# Editing a minibinder for CLEC12B

A phenylalanine sits on a loop of the target, with a second phenylalanine and a pair of tyrosines nearby. This aromatic patch belongs to the C-type lectin domain of human C-type lectin domain family 12 member B (CLEC12B).

The target sequence: YQNSCYYFTTNEEKTWANSRKDCIDKNSTLVKIDSLEEKDFLMSQPLLMFSFFWLGLSWDSSGRSWFWEDGSVPSPSLFSTKELDQINGSKGCAYFQKGNIYISRCSAEIFWICE

The starting design, a helical minibinder of 94 residues: SLSNLSKEQYDYLLSYSDLAQIFLRLGNPSDEYLKIFRTLRKREREILEKSGGFPSIEEIKEVLREKLKEVEKIGDNSEFVKEKIEEIRKLINQ

Predicted structure:
Amino acid sequence: YQNSCYYFTTNEEKTWANSRKDCIDKNSTLVKIDSLEEKDFLMSQPLLMFSFFWLGLSWDSSGRSWFWEDGSVPSPSLFSTKELDQINGSKGCAYFQKGNIYISRCSAEIFWICE
Amino acid sequence: SLSNLSKEQYDYLLSYSDLAQIFLRLGNPSDEYLKIFRTLRKREREILEKSGGFPSIEEIKEVLREKLKEVEKIGDNSEFVKEKIEEIRKLINQ
């Protein structure tokens, strides 16, 4: 959307690493949510409201912070830092559900979105 | 399309996702809990794809009651888990 193509499937669930690899194999990356308009668009998709999907967020253990895979910082105006602060990233990977970012085990198998 | 869901169907289906998220947030889940998570996700997917039809509200409530007992066995007292349990209990008691 907005001159970007989103790819997702309900046929298959993958770990974070396999989801990331699948996106790369399609010349894409795990989704980055960096505007209110993009967040609102994703939340308007009914299948995405009932699903969990991996994001392109990474934990920087040296800086003890989350960042998008392109190096940018998640917008605090779009997402609560409370969720990101509760569980450090050495214990997990980030996913999106109903407009919020949560942390789970990277080995969990859920849906993903490439862009 | 999912636009044909009634509000009641929508609210109860979201409860499957809310309950499944509890299991997704466990820090060190056993294989038994991973099976529960996969079962909830499979049930939700079957409903969304309409392959088994939409279950009755009582069937959904029974699944929710069973899985809440499993959550209570975990003994997680975090505010996230407590809030999700309370939301689901409120829905069941309607």

Each round edits the parent, meaning the best design so far, and compares the result with it. Every structure and verdict here reflects how a prediction model sees the interface, and none comes from an experiment.

1. Would you keep Q21Y, in the binder's first helix, or drop it? Drop it; predicted binding probably suffers. A flexible amide becomes a bulky aromatic ring. The model cannot place either version reliably on the target, so contacts offer no explanation.

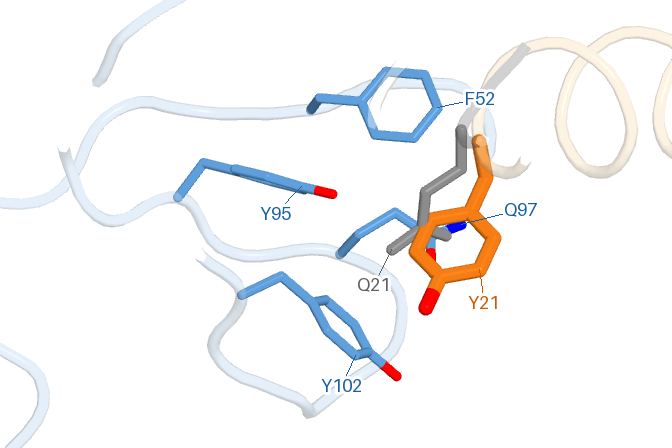
Q21Y, with the old side chain in gray, the new one in orange, and target residues F52, Y95, Q97 and Y102 in blue. In every panel, a dashed line is a polar contact in that particular model; only those that persist from model to model count as bonds in the text.

2. Does the E49T variant bind less well than the parent? No, about as well, by prediction. Trading a negative charge in the second helix for a small hydroxyl side chain leaves the docking uncertain, and the starting design stays.

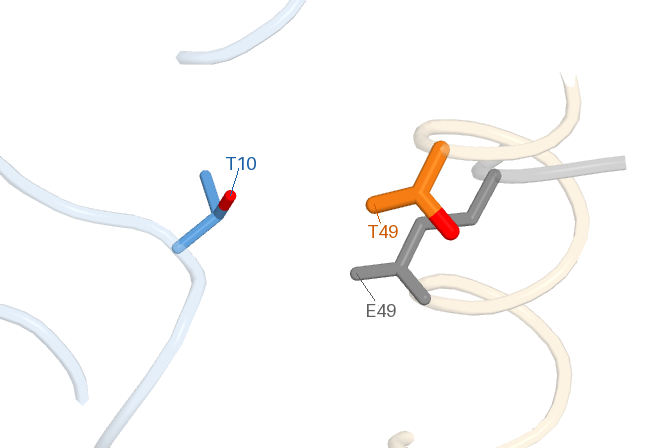
E49T with target residue T10.

3. Would L14F, L24F, R25F and R41S together be expected to raise or lower binding? Lower it. The first helix gains three aromatic rings, and the first and second helices each lose an arginine. No dependable binding mode emerges, and no single edit can take the blame.

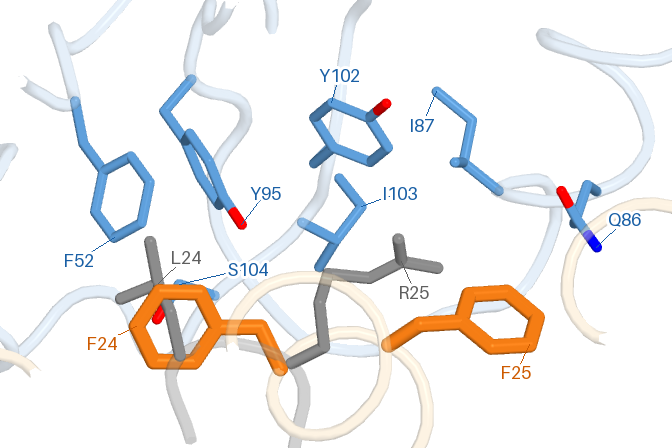
L24F and R25F with target residues including F52, Y95, Y102 and S104.

4. What's the predicted effect of L14K on binding? Negative, probably. A charged lysine replaces a leucine in the first helix. Losing hydrophobic surface may be the cost, but without a settled complex that is a guess.

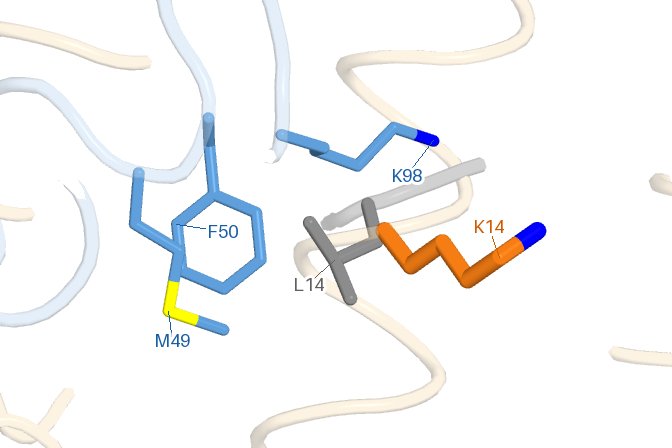
L14K with target residues M49, F50 and K98.

5. Any binding penalty from Q21I? Probably, according to the model. Isoleucine, like tyrosine before it, removes the amide from this first-helix position. That hints that the amide is useful, though the binder's placement is too uncertain to show why.

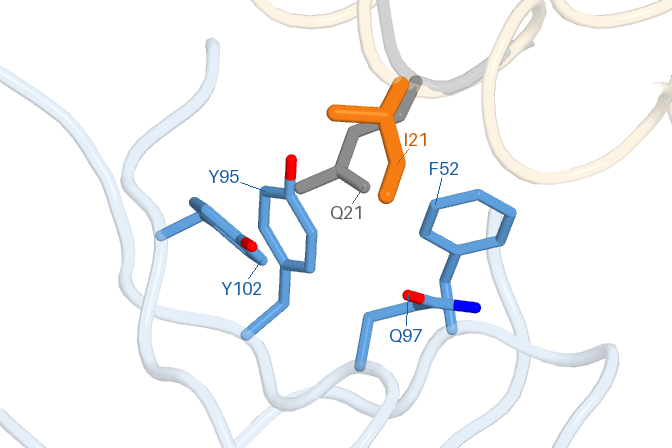
Q21I with target residues F52, Y95, Q97 and Y102.

6. Would you keep or drop the combination of Y10V, Q21I, F23A and R41I? Drop it; computed binding suffers. Two first-helix rings give way to smaller groups, and isoleucines replace a glutamine and a second-helix arginine. Q21I looks doubtful alone, but there are no trustworthy contacts to help divide up the loss.

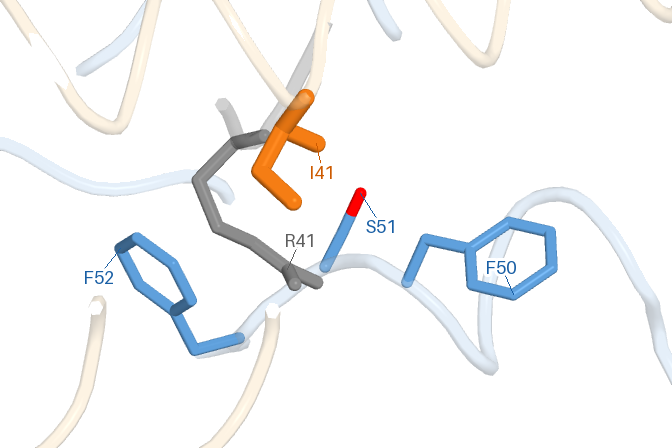
R41I with target residues F50, S51 and F52, the old binder laid onto the new pose.

7. Does the F23D variant bind less well than the parent? Probably so, the prediction says. Aspartate is charged and a poor helix former, so it might unsettle the first helix. Neither version docks clearly enough to test that idea.

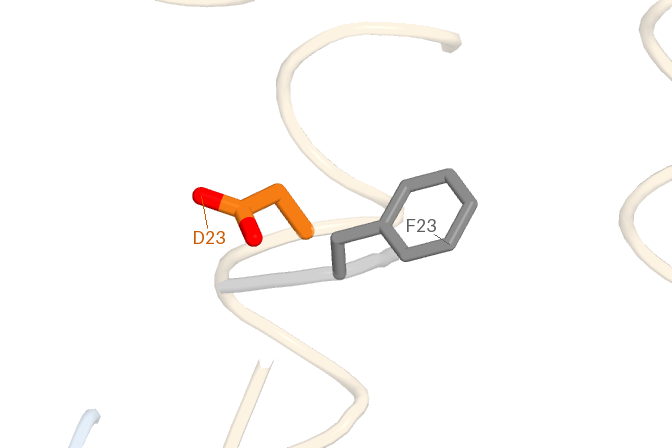
F23D, with no target residue close enough to draw.

8. Would L14W, D18W and L24M be expected to raise or lower binding? Lower it, most likely. The first helix gains two large rings and a flexible methionine while losing an acid. As in round 3, extra aromatic bulk gives the binder no definite seat on the target.

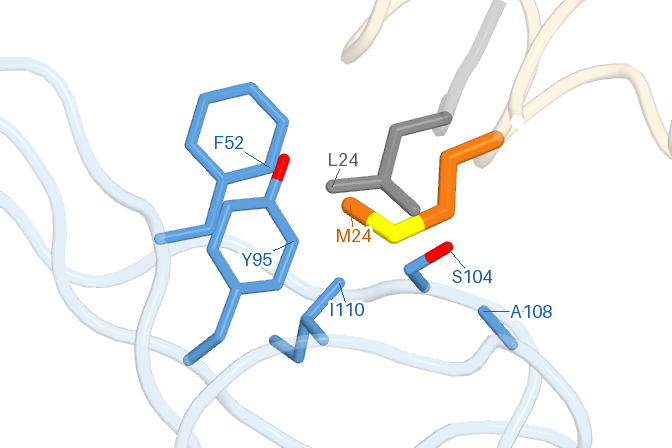
L24M with target residues F52, Y95, S104, A108 and I110.

9. What does L2V do to predicted binding? Nothing much. This conservative edit shortens a side chain in the binder's opening loop. The docking remains unresolved, and the starting design is still the parent.

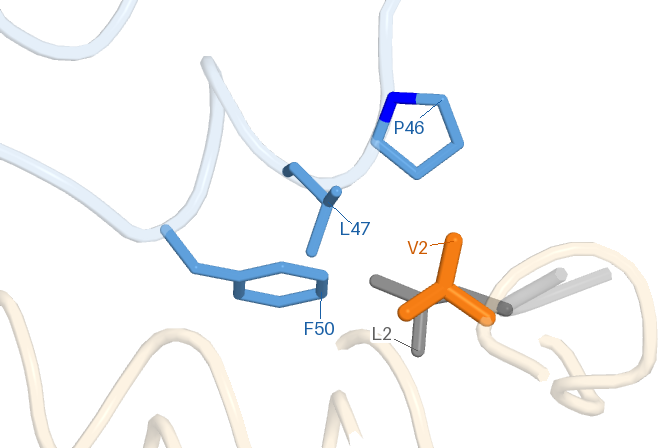
L2V with target residues P46, L47 and F50.

10. Any binding penalty from P29E? None; it brings a large predicted bonus and becomes the parent. The binder now takes a definite position, yet its E29 makes no lasting contact with the target, so the benefit is probably indirect. Proline restricts the backbone and lacks the amide hydrogen used in helical hydrogen bonds. Replacing it may let the end of the first helix adopt a shape that fits the target.

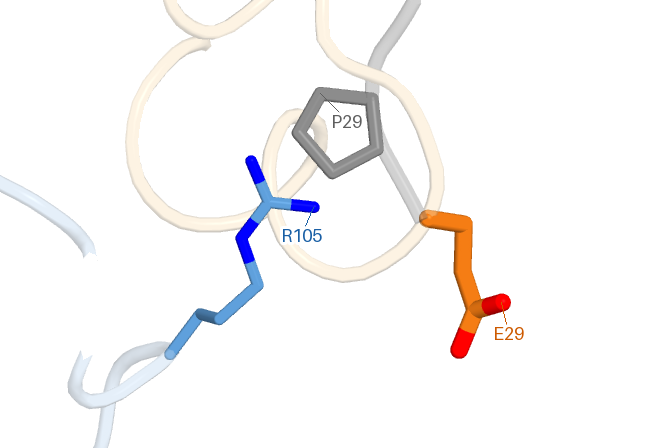
P29E with target residue R105.

11. Would you keep or drop L2S, S17T and N28K as a set? Keep it; modelled binding improves slightly, and all three carry forward. Position 2 has no steady hold on the target before or after. In the first helix, S17 hydrogen-bonds to the backbone of target F50, whereas T17, with its extra methyl, rests against target F50 and F52. Similarly, N28 bonds to the backbone of target R105, while the longer K28 lies along target I103 and S104. Binder L24 also gains a backbone hydrogen bond to target S104. The new contacts may just outweigh the lost bonds, though no edit is tested alone.

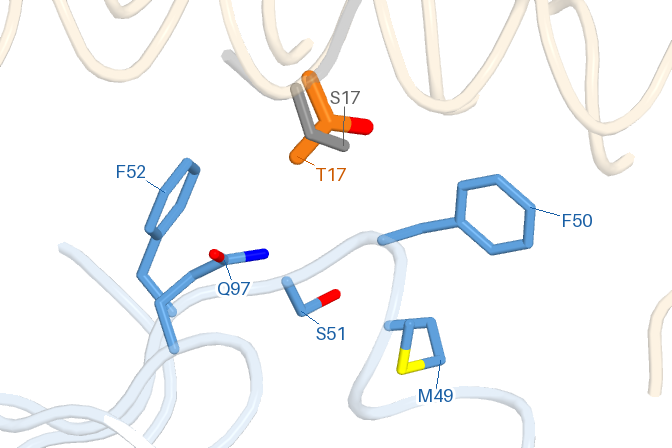
S17T with target residues M49, F50, S51, F52 and Q97.

12. Does a variant with A20L, Q21N, E44R and L64F bind less well than the parent? No, it is predicted to bind better, and it takes over as parent. In the first helix, L20 reaches target F52, where alanine had no stable contact. N21 keeps glutamine's contact with F52 and its hydrogen bond to target Y95, and now also nestles against target Y95, Q97 and Y102. In the second helix, E44 only grazes target F50, but R44 can donate a hydrogen bond to its backbone. Binder R41 meanwhile leaves target F50, S51 and F52 for the backbone of target E109. Binder R25 picks up target Y102, and binder K28 gains a backbone hydrogen bond to target R105. Position 64, in the third helix, stays out of the interface. Fuller coverage of the aromatic patch plausibly explains the gain, but the credit belongs to the set.

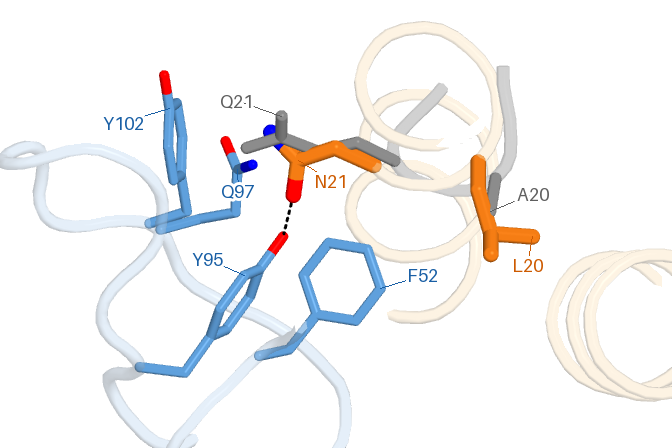
Q21N and A20L with target residues F52, Y95, Q97 and Y102.

13. Would L14Y, N21H, L24I and S30W be expected to raise or lower binding? Lower it, by a wide margin. In the parent, L14 leans on target F50, N21 bonds to target Y95, and L24 fits among target F52, Y95, S104 and I110. Binder S30, in a loop, just brushes target R105. The variant has no reliable docking at all. Larger rings and a differently branched side chain at 24 may spoil a close fit.

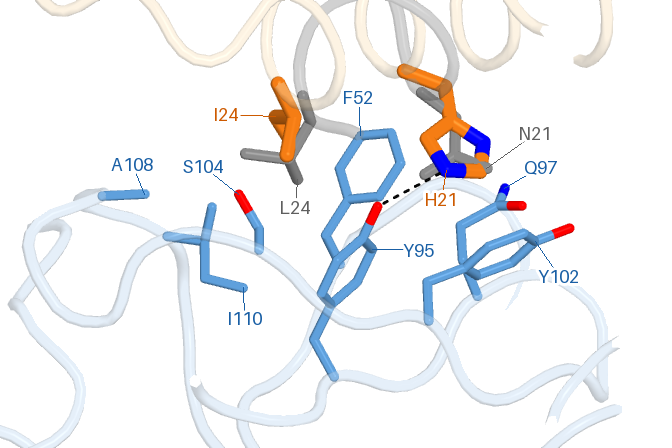
L24I and N21H with target residues including F52, Y95, Y102 and I110.

14. What's the predicted effect of L14K, N21I, L24I and L34E on binding? Negative, and strongly so. The same three first-helix positions change, along with second-helix L34, which in the parent sits against target R105 and A108. Again the model loses track of where the binder belongs. Isoleucine cannot make asparagine's side-chain hydrogen bond, and two hydrophobic contacts become charged, any of which could matter. L24I appears both here and in round 13, but never alone.

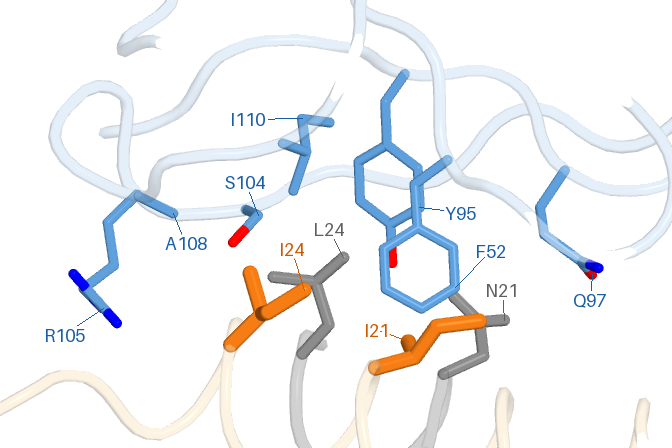
L24I and N21I with target residues including F52, Y95, S104 and I110.

15. Any binding penalty from Y10Q? None; the model gives it a slight bonus, making it the new parent. The first-helix tyrosine touches target F50, while glutamine finds no regular partner, and binder K28 loses a hydrogen bond to target S90. These lost contacts don't explain the gain, but they suggest that the ring at position 10 is dispensable.

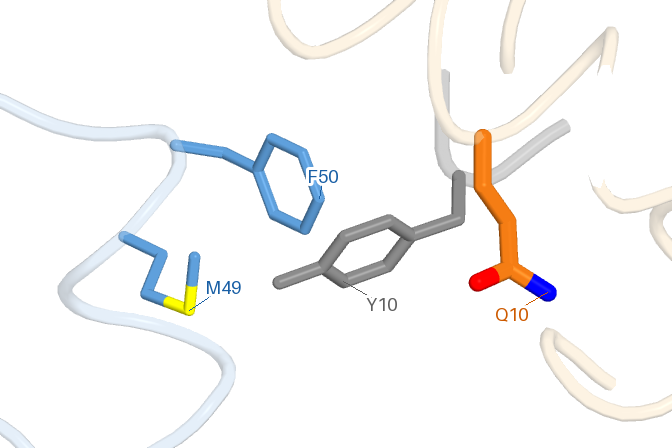
Y10Q with target residues M49 and F50.

16. Would you keep G75K or drop it? Either way; predicted binding hardly shifts, so the parent stays. Neither residue at this binder loop position engages the target. Elsewhere, binder K28 meets target I87 and binder D31 meets target R105, with no evident benefit.

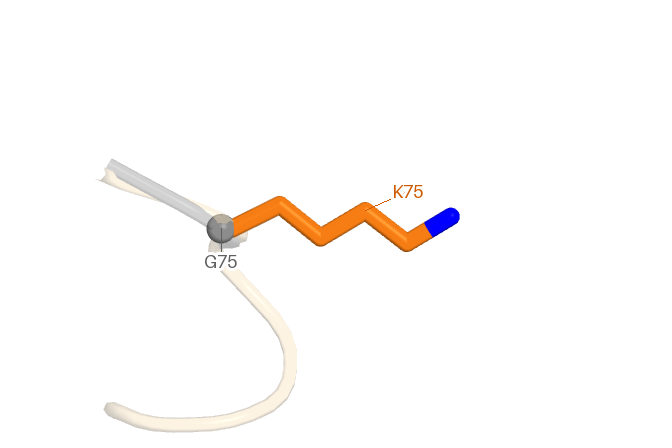
G75K, with no target residue close enough to draw.

The best design overall comes from round 15 and carries L2S, Y10Q, S17T, A20L, Q21N, N28K, P29E, E44R and L64F. It is predicted to bind far better than the start, with moderate confidence in the modelled interface.

Its sequence: SSSNLSKEQQDYLLSYTDLLNIFLRLGKESDEYLKIFRTLRKRRREILEKSGGFPSIEEIKEVFREKLKEVEKIGDNSEFVKEKIEEIRKLINQ

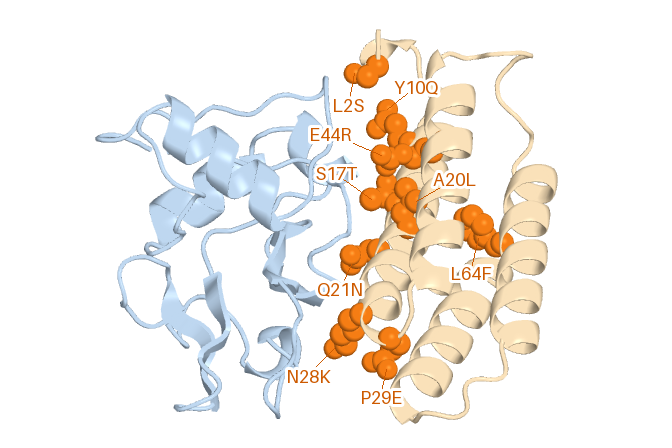
The final complex, with the target in pale blue, the binder in pale orange and side chains that differ from the start as orange spheres.

So what does this target want? The predictions favor a largely aliphatic surface around its two phenylalanines. Binder L13, L14 and T17 cover target F50, while binder T17, L20, L24 and F37 surround target F52. A compact amide at binder position 21 suits the hydrogen bond to target Y95, and a leucine at 34 lies against target R105 and A108. Charged side chains work the edges: binder D18 pairs with target K98, binder R41 with target E13, and binder R44 bonds to the backbone of target F50.

The predictions also strongly favor glutamate over proline at binder position 29, at the end of the first helix. They argue against loading that helix with extra aromatic rings, putting lysine at 14 or aspartate at 23, or giving up the amide at 21. The leucines at 24 and 34 look best left alone, though that evidence comes only from combined edits.